Q: Which surface does the nanobody cover on this target, an HxlR-family transcriptional regulator from Chitinophaga?

The target sequence is: MKGLMSDKAAVAEVNTGEKCSYENSQDAVRSIRDAFDAIQGRWTLPILISLAYEPKRFMQLSRDIPGISDKILSRELKQMEMNQLLCRTSSEEFSSVVEYALTQHGRSVEKLMKELKTWGDTHRKQILGR

The starting nanobody is: DVQLVESGGGLVQPGGSLRLSCAYSGSFVYLISLDWYRQAPGKERELVAGIRVQALFGADSTNYADSVKGRFTISRDSAKNTVYLQMNSLKPEDTAVYYCNAGLWAGSEKRNYWGQGTQVTVSS

In silico complex, binder last:
Amino acid sequence: MKGLMSDKAAVAEVNTGEKCSYENSQDAVRSIRDAFDAIQGRWTLPILISLAYEPKRFMQLSRDIPGISDKILSRELKQMEMNQLLCRTSSEEFSSVVEYALTQHGRSVEKLMKELKTWGDTHRKQILGR
Amino acid sequence: DVQLVESGGGLVQPGGSLRLSCAYSGSFVYLISLDWYRQAPGKERELVAGIRVQALFGADSTNYADSVKGRFTISRDSAKNTVYLQMNSLKPEDTAVYYCNAGLWAGSEKRNYWGQGTQVTVSS
Repeated sequence: MKGLMSDKAAVAEVNTGEKCSYENSQDAVRSIRDAFDAIQGRWTLPILISLAYEPKRFMQLSRDIPGISDKILSRELKQMEMNQLLCRTSSEEFSSVVEYALTQHGRSVEKLMKELKTWGDTHRKQILGR
Repeated sequence: DVQLVESGGGLVQPGGSLRLSCAYSGSFVYLISLDWYRQAPGKERELVAGIRVQALFGADSTNYADSVKGRFTISRDSAKNTVYLQMNSLKPEDTAVYYCNAGLWAGSEKRNYWGQGTQVTVSS
């Protein structure tokens, strides 16, 4: 019984560590998938990049992002607002003027974008030599 | 809301050094600039040093009043939400109240926020 208690404790600790590592990997996959689901759309990163510099009206965003239709831009902005990456704002002076601005959550994507750019640059050199 | 609190002022002899700190708190999603201004008695408030904050992939840039170039250094620690002014080779004409200022988009408007100031006195 004494050896079983010591062995059980040691085995439980080891098993707990191994089980936690495998389950932590499954949790990590879910978390990474959630991040991609929030930002991997064709237009999501271009919109985030445009808004990183200043709040913008719809037409300013449309001009900043070549090739996006107004219908698609409107849909993407609504989806990004649902994901809390941006919000609509208005001034007290001109309540009919609506601008889009990053939230703090949307700004927090900046660190991820920098890491992705670094990795992407390295990857392109690896694959294409430039 | 945005708040700025200066510290590090005091009395110092000519040729001495001081380091001012400005802790800023609140929402800084669209930080544009972090500046130090000063105002001597009977004078207008003047820009001393500034940081223009660059979004995303650019580097911040700095600027200085001619009267302080080479003697003062502005820097920031974004992890601590703090901007610093290192003041070396202080002169009596540097005596002033020093103010921290932050420029940012607040909603759809550009706004500037000011600290209460910290006194710097350079006297023998």

A: It covers helical stretches around target A52 and from Q104 to K117, plus nearby loops and strands. Numbering is sequential along each chain, with no antibody scheme. All structures and binding effects here are computed, not measured in a laboratory.

Q: What does the replacement F28->I do? Binder F28, in CDR1, has no steady contact with the target.

A: It is predicted to improve binding, and this mutant becomes the incumbent, the best design so far and the base for further replacements. I28 only grazes target Q104, which hardly explains the gain.

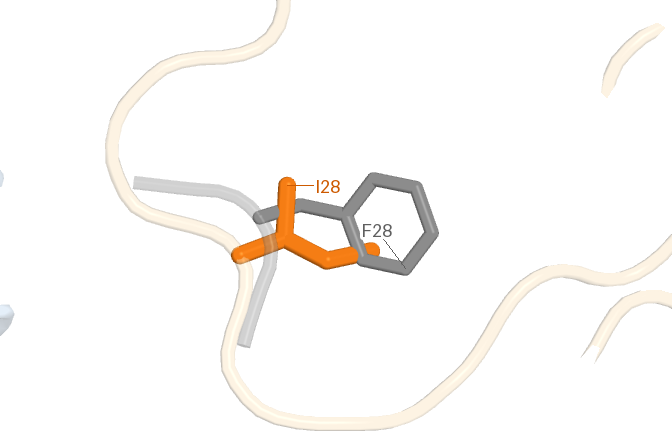
Binder F28->I, with the old side chain gray and the new one orange; target residues would be blue, but none is close enough to draw. Each close-up shows one of several predicted models, with close polar atoms joined by dashes; some don't hold up in repeat predictions, and the text doesn't count them.

Q: What about W105->L in CDR3? The tryptophan rests against target E54 and P55.

A: Predicted binding is greatly reduced, and the mutant has no reliable placement on the target. Aromatic rings stack well on proline, and leucine probably cannot supply that broad face.

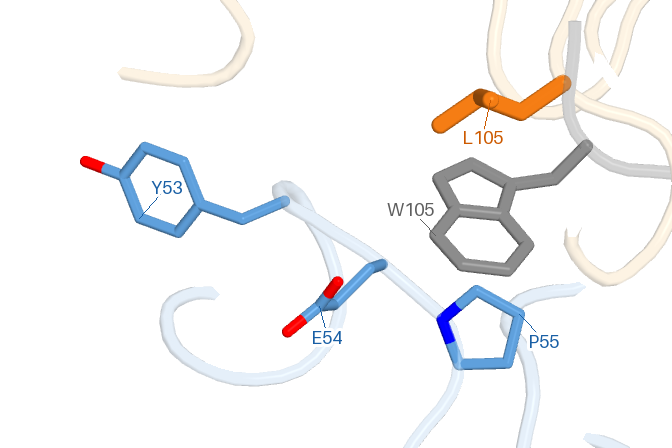
Binder W105->L with target Y53, E54 and P55.

Q: In CDR2, binder F57 lies against target M113, K114 and K117. How does F57->Q fare?

A: It is computed to be strongly unfavorable, with no dependable binding position. Methionine and the hydrocarbon stems of lysines likely suit a ring better than a polar amide.

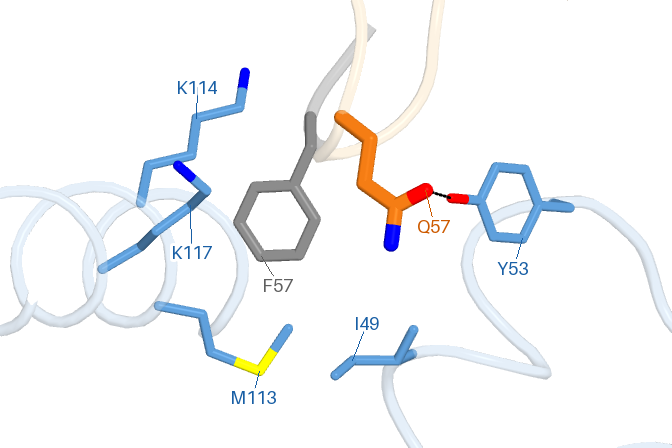
Binder F57->Q with target I49, Y53, M113, K114 and K117.

Q: And A55->Q, where the binder's alanine sits against target A52 and Y53?

A: The predicted effect is strongly negative. No convincing complex emerges, perhaps because a space that fits a methyl group cannot hold glutamine.

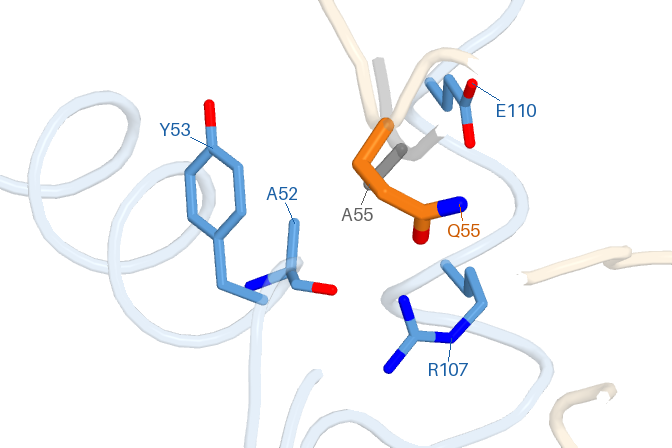
Binder A55->Q with target A52, Y53, R107 and E110.

Q: Binder L56 touches target I49, A52 and E110, with backbone hydrogen bonds to E110 and K114. What happens with L56->P?

A: Predicted binding is essentially unchanged, so the incumbent stays. Proline keeps contact with A52 and E110 but loses I49 and the hydrogen bonds. Its rigid ring may compensate by steadying the loop.

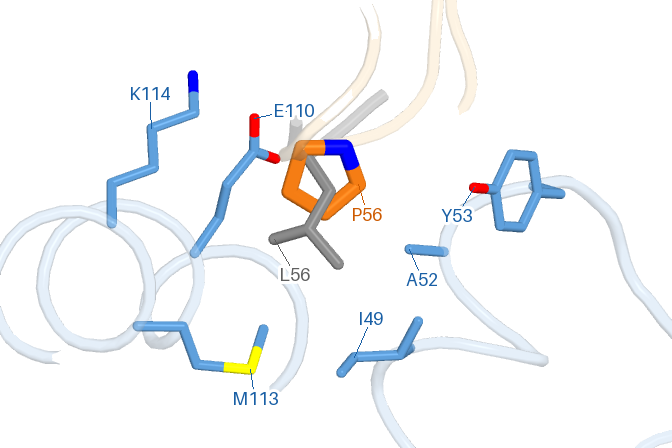
Binder L56->P with target I49, A52, Y53, E110, M113 and K114.

Q: What if that same leucine is changed by L56->K?

A: This is predicted to impair binding severely, leaving the arrangement of the complex uncertain. Although target E110 is acidic, a long, charged side chain probably fits poorly beside nonpolar I49 and A52.

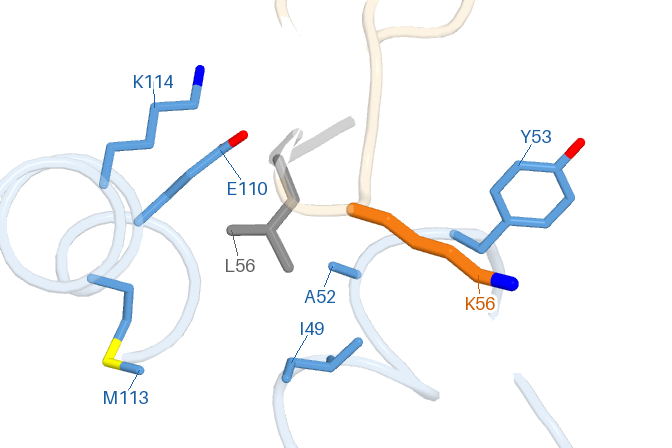
Binder L56->K with target I49, A52, Y53, E110, M113 and K114.

Q: Binder S108, in CDR3, hydrogen-bonds to target T89 and E99 and touches S91. What does S108->A do?

A: Predicted binding stays about level, and the serine is retained. Alanine rests on target S90 without those hydrogen bonds, suggesting that they add little. Exposed polar groups can bond to water instead.

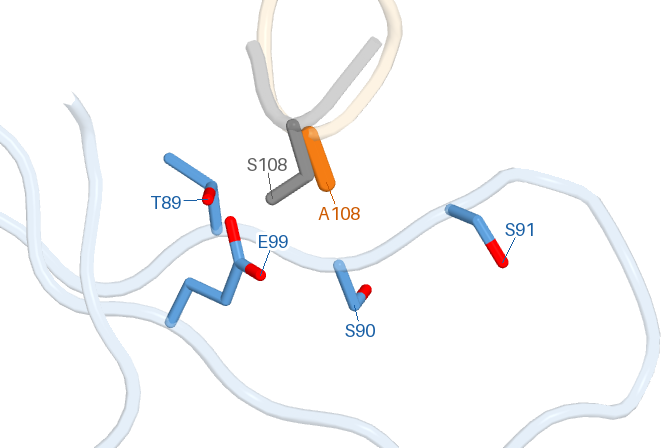
Binder S108->A with target T89, S90, S91 and E99.

Q: How about I32->L in CDR1, where the isoleucine makes no lasting target contact?

A: The replacement is computed to be favorable and joins I28 in the incumbent. L32 makes no lasting contact either, though binder S108 now touches target S90. The benefit may come indirectly, through how the loops settle.

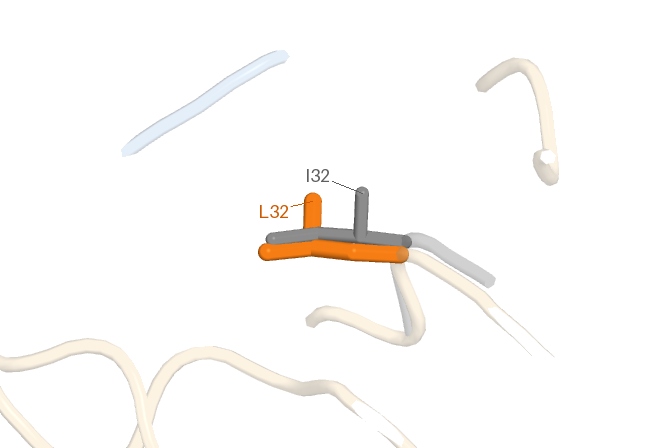
Binder I32->L, with no target residue near enough to show.

Q: What comes of L56->V? The leucine still touches target I49, A52 and E110, and its backbone bonds to E110 and K114.

A: It is predicted to diminish binding. Valine keeps only A52 and E110, and binder S108 loses target S90. Proline keeps the same partners without a penalty, so valine's branching close to the backbone may be the difficulty.

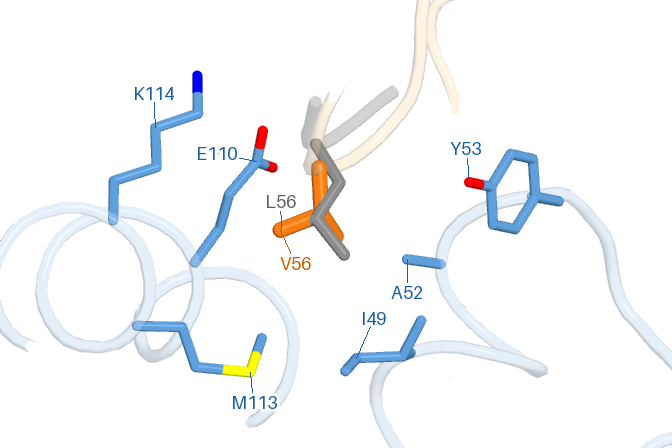
Binder L56->V with target I49, A52, Y53, E110, M113 and K114.

Q: Binder Y30, in CDR1, hydrogen-bonds to the backbone of target L51 and L102. It also packs against both, and against Y53, E54, P55, A101 and R107. What about Y30->M?

A: Predicted binding is sharply reduced, and the mutant cannot be placed with confidence. Methionine offers neither the flat ring nor the hydroxyl that this site seems to use.

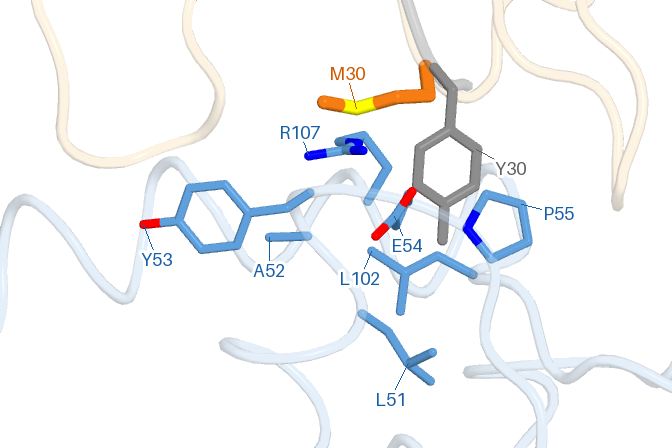
Binder Y30->M, laid onto the earlier design's pose, with target L51, A52, Y53, E54, P55, L102 and R107.

Q: Binder F57 now rests on target K114 and K117. What is the effect of F57->W?

A: It is predicted to boost binding, and W57 enters the incumbent. Tryptophan packs against K117 alone, so the gain does not come from extra partners. Its larger ring may better cover the lysine's stem and positive charge.

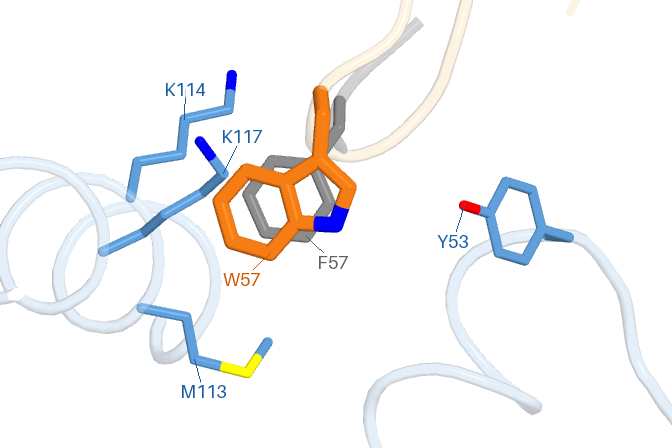
Binder F57->W with target Y53, M113, K114 and K117.

Q: Binder L56 now touches target Y53 as well as I49, A52 and E110, with the same backbone bonds. How does L56->R do?

A: The replacement is computed to be highly unfavorable, and no trustworthy pose results. As with lysine, length and positive charge seem ill suited to this partly nonpolar spot.

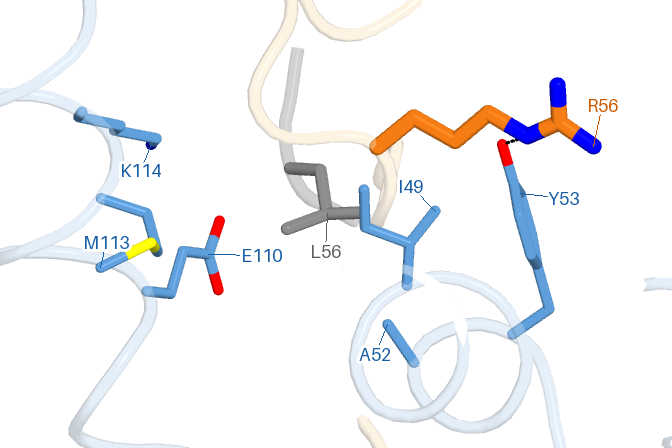
Binder L56->R with target I49, A52, Y53, E110, M113 and K114.

Q: What about Y30->G, at the binder tyrosine that bridges target L51 and L102?

A: It is predicted to impair binding heavily, with no clear docking position. Glycine presumably leaves the tyrosine's space empty and makes the loop more flexible.

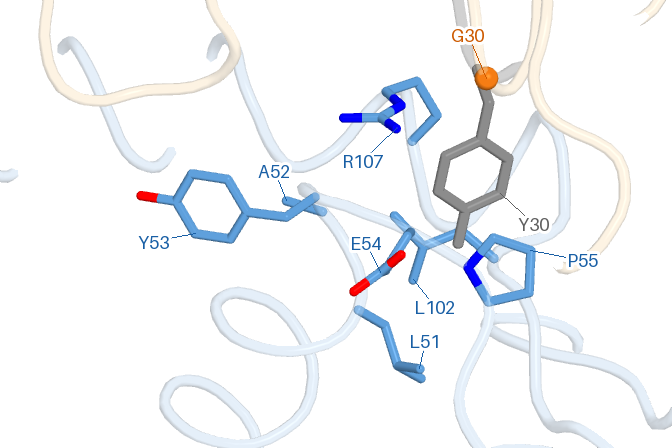
Binder Y30->G, laid onto the earlier design's pose, with target L51, A52, Y53, E54, P55, L102 and R107.

Q: Binder S108 currently touches target S90 and S91 and hydrogen-bonds to E99. What does S108->N bring?

A: The predicted effect is negative. Asparagine hydrogen-bonds to T89 and E99 and packs against them, S90 and S91, but binder V29 loses its packing on target R107. The bulkier residue may shift the nanobody, gaining contacts locally at a cost elsewhere.

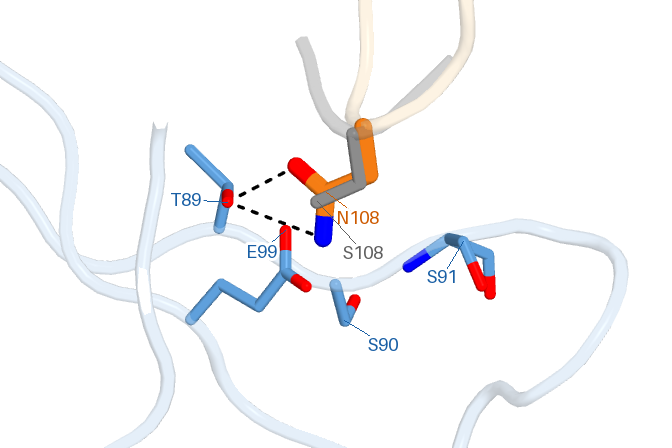
Binder S108->N with target T89, S90, S91 and E99.

Q: And S27->R in CDR1, where the serine just brushes target Q104?

A: Predicted binding is much the same, so the incumbent stands. Arginine also only brushes Q104 and probably points mostly into solvent.

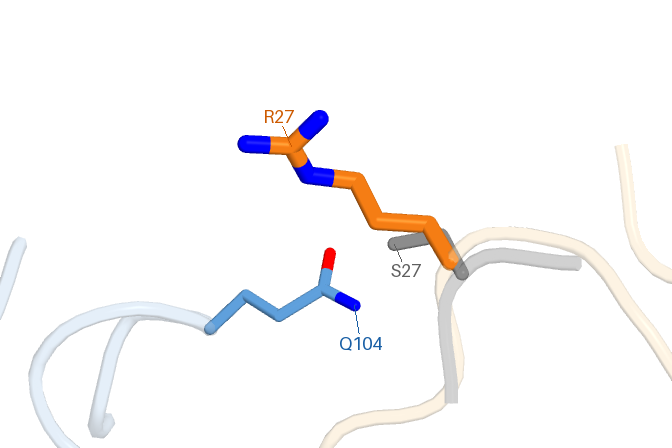
Binder S27->R with target Q104.

Q: How does Y30->L fare, given the tyrosine's packing and its bonds to the backbone of target L51 and L102?

A: It is predicted to diminish binding greatly, and no credible complex is found. Together with methionine and glycine, this suggests that nonpolar bulk is not enough, though the roles of ring and hydroxyl remain unseparated.

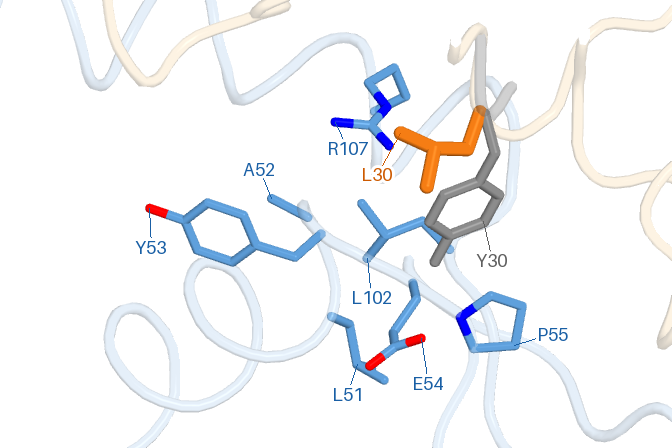
Binder Y30->L, laid onto the earlier design's pose, with target L51, A52, Y53, E54, P55, L102 and R107.

Q: Binder G107, in CDR3, skims target P55 and T89. What happens with G107->Y?

A: Predicted binding is reduced. Tyrosine makes only glancing contact with target S90, S91 and E92, so it may cost the loop glycine's freedom without adding useful packing.

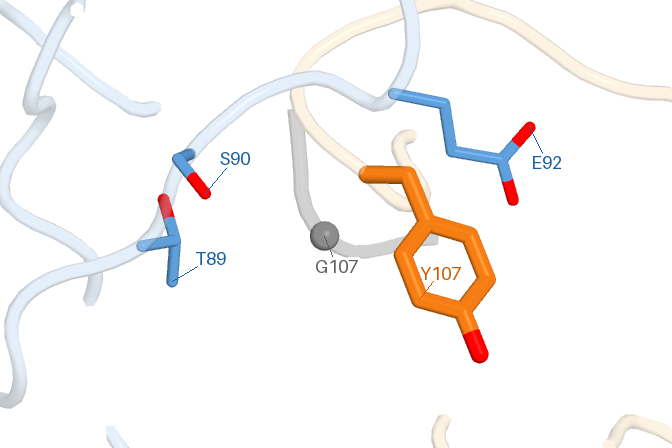
Binder G107->Y with target T89, S90 and E92.

Q: What does L56->V do now that binder W57 is its neighbor? The leucine touches target I49, A52, Y53 and E110, with backbone bonds to E110 and K114.

A: Here the predicted effect is strongly negative. Valine retains just Y53 and the backbone bond to K114. Binder A55 gains a backbone hydrogen bond to target R107, while binder S108 loses target S90. The penalty is larger than it is beside F57, so the two neighbors probably influence each other's fit.

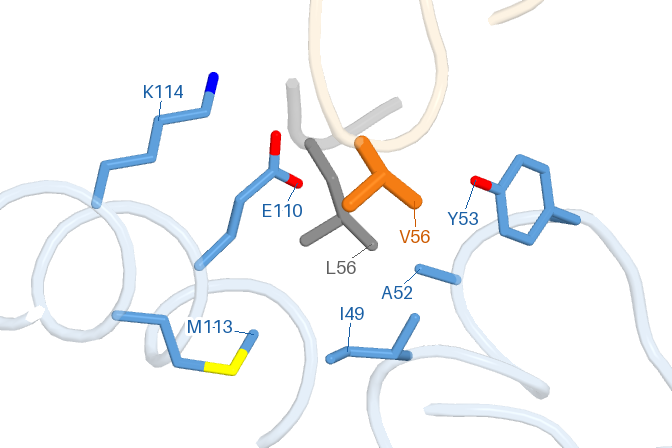
Binder L56->V with target I49, A52, Y53, E110, M113 and K114.

Q: Which design is best overall?

A: The incumbent carrying F28->I, I32->L and F57->W. Its predicted binding is greatly improved over the start, and its modelled interface is moderately confident.

Its sequence is: DVQLVESGGGLVQPGGSLRLSCAYSGSIVYLLSLDWYRQAPGKERELVAGIRVQALWGADSTNYADSVKGRFTISRDSAKNTVYLQMNSLKPEDTAVYYCNAGLWAGSEKRNYWGQGTQVTVSS

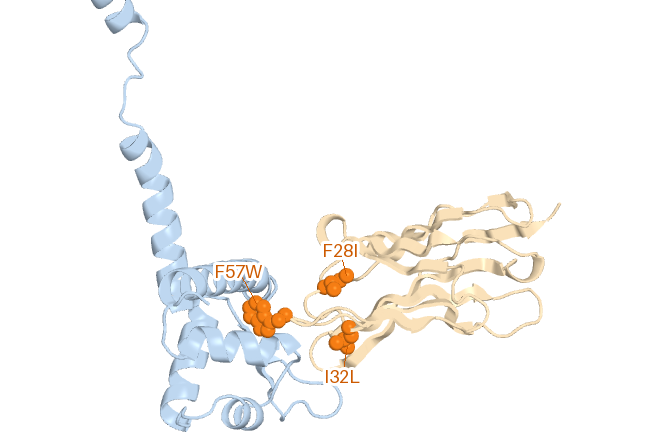
The whole final complex, with the target pale blue, the binder pale orange and the side chains that differ from the start as orange spheres.

Q: What does this target want from a binder?

A: The predictions favor tyrosine at binder position 30, reaching the backbone of target L51 and L102, with binder V29 alongside on target L102 through Q104 and R107. They also favor binder W105 against target E54 and P55, and an aromatic residue at binder 57, preferably tryptophan, against target K117.

Near target A52, they favor small alanine at binder 55 and leucine at 56, where proline is tolerated. Binder 107 and 108 do best staying small, with glycine at the first and serine or alanine at the second. Binder I28 and L32 help despite having little or no direct contact.

The changes to avoid are nonaromatic residues at binder 30, 57 or 105, glutamine at 55, valine or a positive charge at 56, and added bulk at 107 or 108.